# A nanobody against a Kurthia YopX domain protein

The surface covered by this nanobody mixes hydrophobic and charged side chains from strands, loops and helices of its target, a YopX protein domain-containing protein from Kurthia. All structures are computed, and effects on binding are judged from those models rather than measured.

Target sequence: MFKIEFIEEGISIRKIILKNLKTCTEEICFDHTMLLSFRNFRFMEIGETYCCKLFLSGKVTADGETYRFNRYVSIGTQHFCEIVNFKGDIYYIEDFHMKNHCKFIRFHVERKDLIQVGEIIHPILSE

Starting nanobody: QVQLQESGGGLVQPGGSLRLSCAASGSISGVHPTGWYRQAPGKQREPVAISIGINLIAYAEPVKGRFTISRDNAQNKVYLQMNSLKPEDTAVYYCWLLLPNGIDASWGQGTQVTVSS

Computed backbone of the complex, before any changes:
Amino acid sequence: MFKIEFIEEGISIRKIILKNLKTCTEEICFDHTMLLSFRNFRFMEIGETYCCKLFLSGKVTADGETYRFNRYVSIGTQHFCEIVNFKGDIYYIEDFHMKNHCKFIRFHVERKDLIQVGEIIHPILSE
Amino acid sequence: QVQLQESGGGLVQPGGSLRLSCAASGSISGVHPTGWYRQAPGKQREPVAISIGINLIAYAEPVKGRFTISRDNAQNKVYLQMNSLKPEDTAVYYCWLLLPNGIDASWGQGTQVTVSS
Repeated sequence: MFKIEFIEEGISIRKIILKNLKTCTEEICFDHTMLLSFRNFRFMEIGETYCCKLFLSGKVTADGETYRFNRYVSIGTQHFCEIVNFKGDIYYIEDFHMKNHCKFIRFHVERKDLIQVGEIIHPILSE
Repeated sequence: QVQLQESGGGLVQPGGSLRLSCAASGSISGVHPTGWYRQAPGKQREPVAISIGINLIAYAEPVKGRFTISRDNAQNKVYLQMNSLKPEDTAVYYCWLLLPNGIDASWGQGTQVTVSS
């Protein structure tokens, strides 16, 4: 779903620029899987396309962007809320952010991190 | 710009405990990836604990069950509770934080932990 446009190597993390091929949204996100495990996202290559899942760090605020709650989902051993913006971009947040029966959430995004690329999930989510 | 300062290191006997603190200066909001690394003399810096979200936490195998990372987001602090300390835990401990809008991690200067009889 996403084309890898750019990879910037840091000391402990990578900055990844993705393009959502459905919505045309450009995403700036980070890969820190190498901090924990040999099972990581190092296989990603510029110009290639992957199914990616993006985790949002931030907080619920009244002045945040509006997202629609789509569903609860498990990725590895952890549970998330799948949320969708008005363009159809799909993101994942920790489930404690959602109150029961809410269909919308206002969320201020501080950063985006890769938690799944293709079949490989972030090591922190696996046993 | 965020600056990190570790504290709480020191000399402790085997089996003892220490609580490291990492204070972040500057304006940050929300929950950000953070963690602790350590570096023993003559060795490369190695991960100890990482927290990506409030409930998304992982520990290096040698410290599982003995060390606990925690956060106080209201005070912009991260902690590392170290129990059942062993001589091999002797190292300089560094905290790190991924910046809200930044491209890099911010690192502290480190705090020395020495475990010896």

Numbering is sequential along each chain, following no antibody scheme. Each mutant is built on and compared with the template, the best nanobody so far.

## CDR2 and its neighbours

With I52L, G53T and L98T, affinity is estimated to be close to the template's. Binder L52 trades target I124 for F55 and D113, while the shorter T98 loses target R111. Binder T53 and N55 gain hydrogen bonds to target E94 as binder I54 loses its own, so the exchanges may cancel.

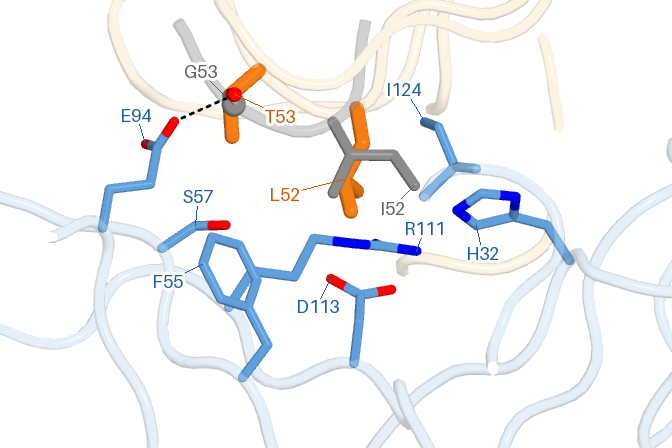
I52L and G53T, with old side chains gray, new ones orange and target residues, including F55, E94 and D113, blue. In every panel, a dashed line is a polar contact in that particular model; only those that persist from model to model count as bonds in the text.

S29G with I50T makes for an essentially unchanged binder in the prediction. Glycine gives up a hydrogen bond to target E110, and threonine keeps target L36 but loses L35. Neither lost contact appears essential.

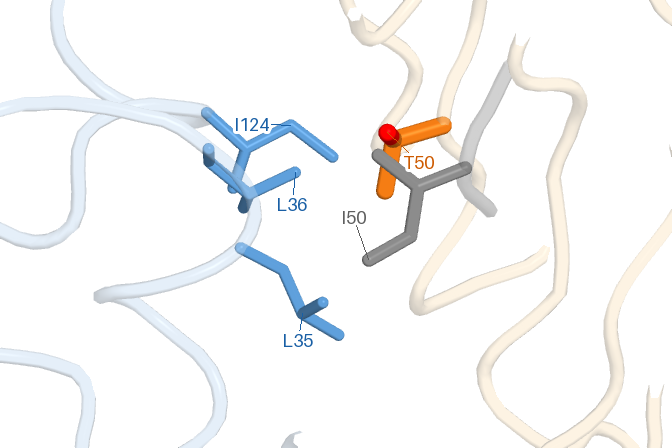
I50T beside target L35, L36 and I124.

The computed outcome of L98Q for target engagement is no real change. Glutamine still lies against target I13 and R111, and its amide adds a hydrogen bond to R111. Elsewhere, binder S29 loses its bond to target E110.

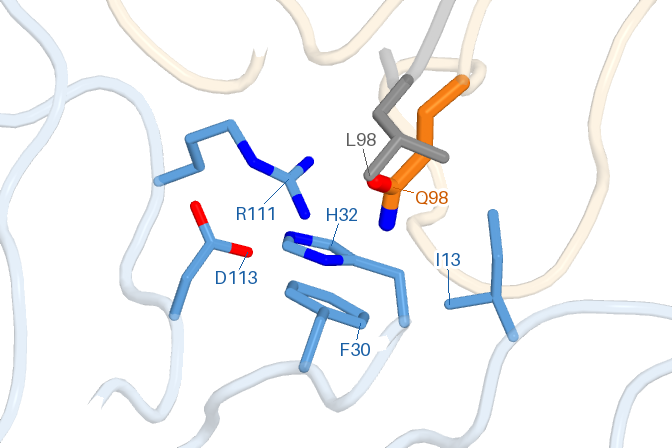
L98Q among target I13, F30 and R111.

## CDR1 beside target E110 and R111

Together, H32N, I52L and I103V are likely a setback for predicted binding. Binder H32 rests on target E110, whereas asparagine finds no lasting partner. Binder L52 adds target F55, V103 keeps target E8 and K15, and binder I50 leaves target L35.

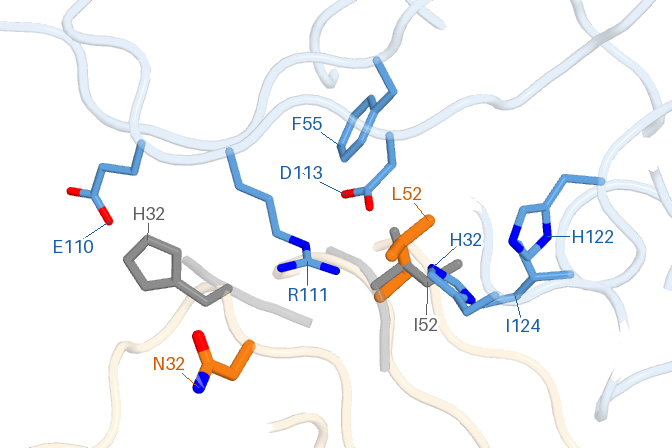
I52L and H32N near target H32, F55 and E110.

The next mutant carries H32Y, I57P and I103V; modelled binding is diminished. Tyrosine leaves target E110 and only grazes R111, proline stays at the fringe of target I124, and valine retains only target K15. Both mutants that replace binder H32 also carry I103V, so those effects cannot be separated.

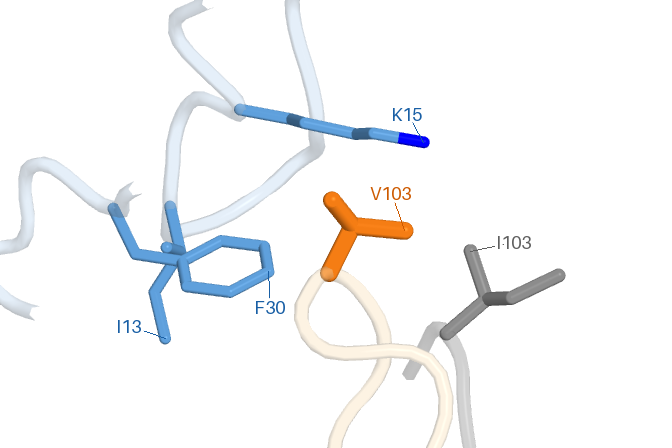
I103V near target I13, K15 and F30, with the old binder laid onto the new pose.

The binder with P33E is predicted to be a far weaker hit than the template. Proline sits against target R111, but the glutamate mutant cannot be placed reliably. Although an acid near arginine sounds attractive, this site may need the compact ring or its restraint on the backbone.

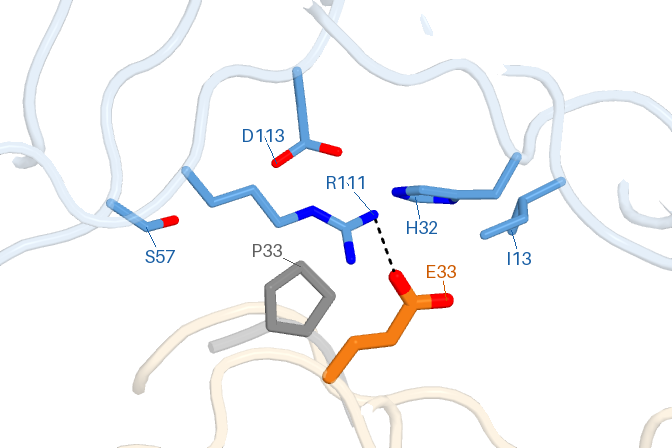
P33E with target H32, R111 and D113.

## Hydrophobic contacts of CDR2 and CDR3

The affinity of the I50L, P100N mutant is estimated to be near the template's. Leucine keeps target L36 and swaps L35 for I124, one aliphatic partner for another. Asparagine abandons the proline's contact with target E110.

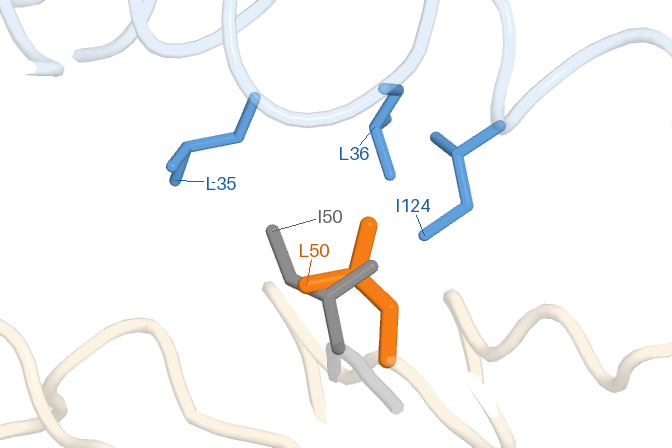
I50L beside target L35, L36 and I124.

Combining I54V, L56F and I57L makes for a worse predicted binder. Phenylalanine keeps target F55, Q78, F80 and E94 and extends to L125. However, binder position 54 loses its backbone hydrogen bond to target E94 and its contact with F96, which may outweigh that addition. Binder position 57 remains peripheral.

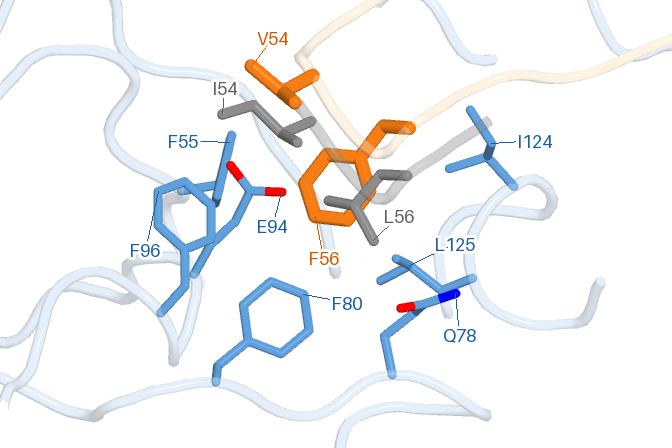
L56F and I54V among target F55, F80, E94 and F96.

For P100A, the modelled outcome is little change in engagement. Alanine merely brushes target E110 and R111, again suggesting that the proline's packing on E110 is dispensable.

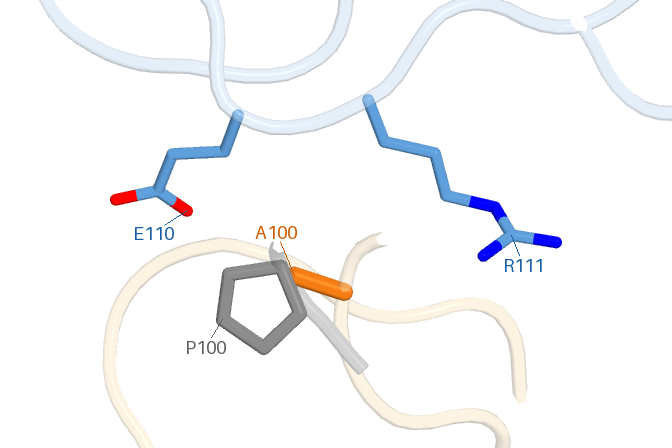
P100A beside target E110 and R111.

The set L56I, L98R and N101G is expected to be a setback. Isoleucine exchanges target Q78 for I124, and glycine removes only a marginal contact. Arginine reaches target F30 but brings its positive charge close to target R111, a plausible source of repulsion. Binder I50 and W96 also lose target L35.

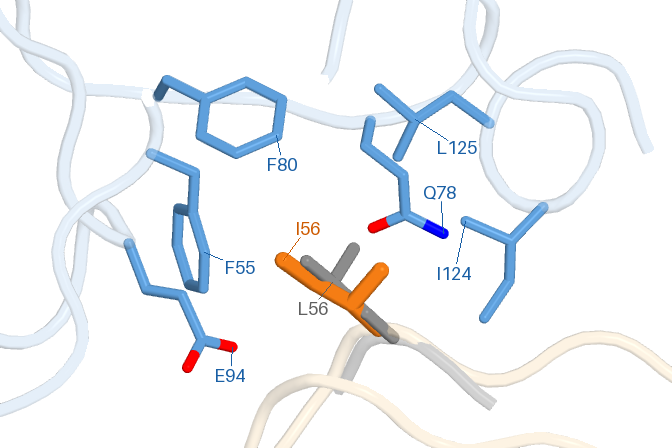
L56I among target F55, Q78, F80 and I124.

Another mutant combines L56I, A58K and L98Q; predicted binding is enhanced. Isoleucine holds all the leucine's partners and adds target I124. Lysine, like alanine, lies on I124, but also donates hydrogen bonds to the target backbone at P123 and S126. Glutamine keeps target I13 but not R111. The lysine's bonds are a tempting explanation, though no mutant isolates them. All three changes enter the template.

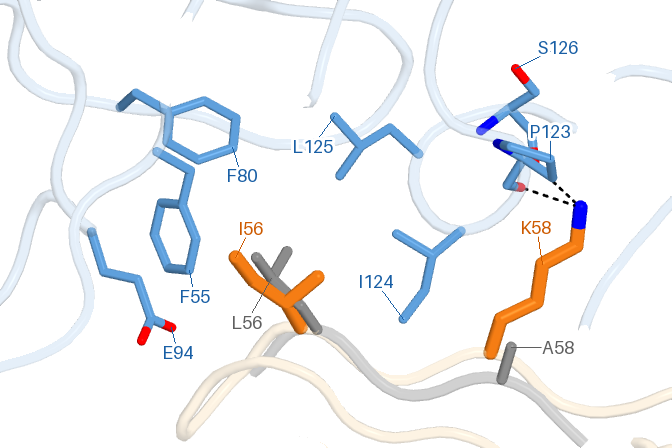
L56I and A58K with target F55, P123, I124 and S126.

The binder with N55V, I56F and G102A is a weaker predicted hit than this template. Valine preserves the backbone bond to target E94, phenylalanine adds target L125, and alanine skims target F30. Contacts are mostly gained, so they do not explain the loss.

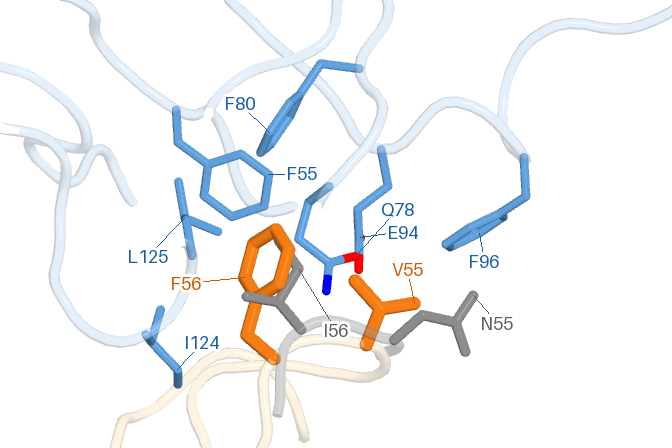
I56F and N55V near target F80, E94 and L125.

## CDR3 by target I13, and the flanking loops

The A105L mutant's affinity is estimated to be higher than the template's. Alanine hardly reaches target I13, whereas leucine lies against both S12 and I13, probably burying more nonpolar surface. Binder I103 also gains target G10 and F30, and binder I50 regains target L35. A105L is carried forward.

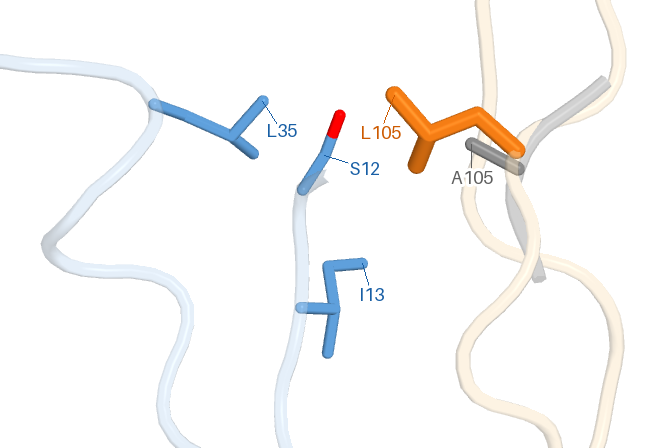
A105L beside target S12, I13 and L35.

Adding I50T, I56F and G102V makes for a worse binder in the model. Threonine loses target L35, phenylalanine again reaches target L125, and valine only grazes target F30. Binder K58 loses its bonds to the target backbone, a possible cause, despite a new bond from binder D104 to target I11.

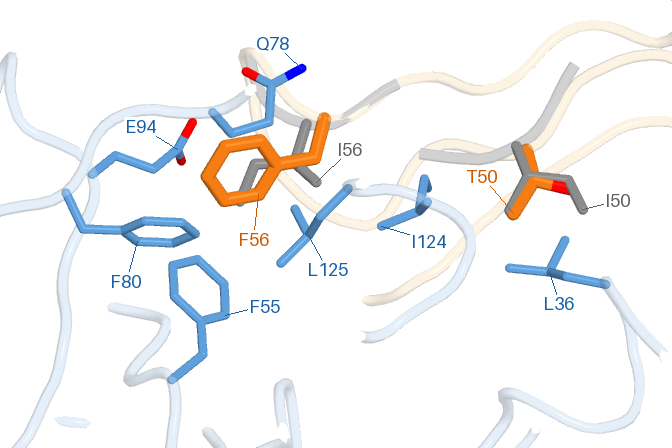
I56F and I50T with target L36, F55, I124 and L125.

The predicted outcome of I52Q with N101V is a large loss of engagement. Glutamine keeps target I124, adds F55 and hydrogen-bonds to target H32 and D113, while valine sheds only faint contacts. Burying an amide in place of isoleucine may cost more in lost hydration than those bonds repay, although N101V could contribute.

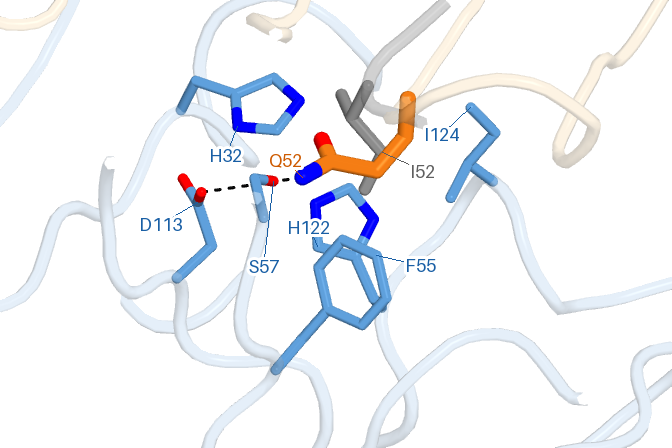
I52Q among target H32, F55, D113 and I124.

G30L, P33S and G102N together are likely a setback for computed binding. Leucine finds no stable partner, and asparagine stays marginal to target F30. Serine loosens the proline's fit against target H32 and R111, which, like P33E, suggests that the ring matters.

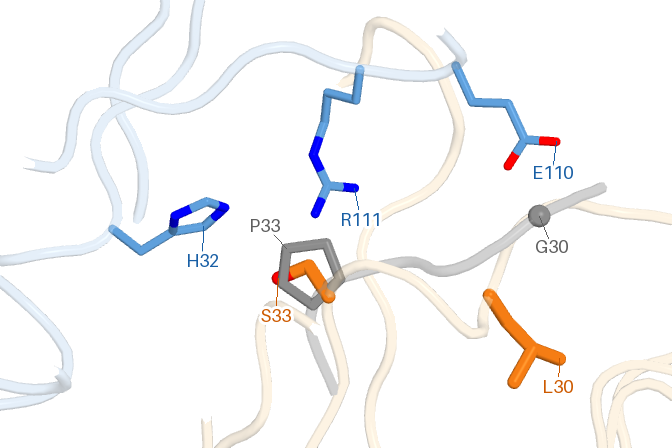
P33S and G30L near target H32, E110 and R111.

The next mutant pairs I52L with I103T; modelled binding is enhanced. Leucine keeps target I124 and moves from target H32 to F55 and D113. Threonine lets go of target E8, G10, K15 and F30, while binder W96 leaves target L35 for H32 and a hydrogen bond to S12. Earlier mutants containing I52L show no predicted gain, so the benefit may depend on I103T or the altered template. Both changes are kept.

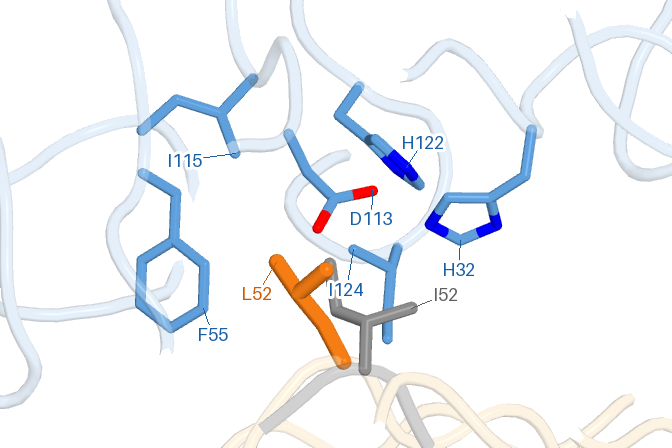
I52L among target H32, F55, D113 and I124.

## The whole interface

The best design carries I52L, L56I, A58K, L98Q, I103T and A105L. It is predicted to bind far better than the starting nanobody, with moderate confidence in the modelled interface.

Final nanobody: QVQLQESGGGLVQPGGSLRLSCAASGSISGVHPTGWYRQAPGKQREPVAISLGINIIKYAEPVKGRFTISRDNAQNKVYLQMNSLKPEDTAVYYCWLQLPNGTDLSWGQGTQVTVSS

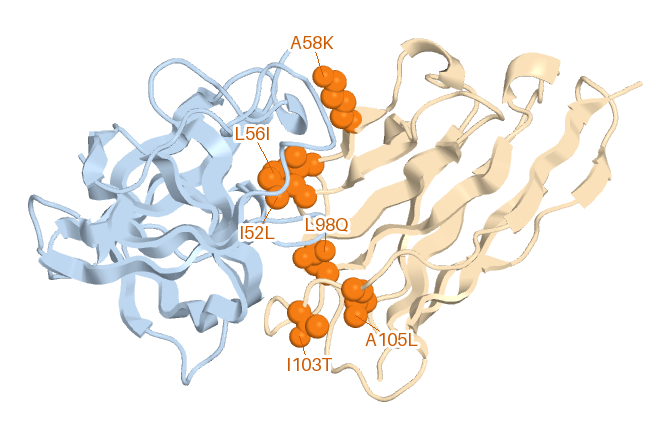
The final complex, with the target pale blue, the binder pale orange and side chains that differ from the start as orange spheres.

In CDR2, the predictions favor aliphatic side chains at binder positions 52 and 56, against target F55 and I124. They also favor backbone bonds from binder positions 54 and 55 to target E94, and a lysine at 58 that reaches the target backbone. In CDR1, they favor keeping proline at 33.

In CDR3, they favor an uncharged residue at 98 and leucine at 105. That leucine helps as a single change, although in the final model binder W96 and D104 hold the loop around target S12. Binder Y37, P47, I50 and W107 cover target L35 and L36.

The predictions argue most directly against glutamate at binder position 33. With less certainty, because these changes come in combinations, they disfavor replacing binder H32 or introducing serine at 33, glutamine at 52, phenylalanine at 56 or arginine at 98.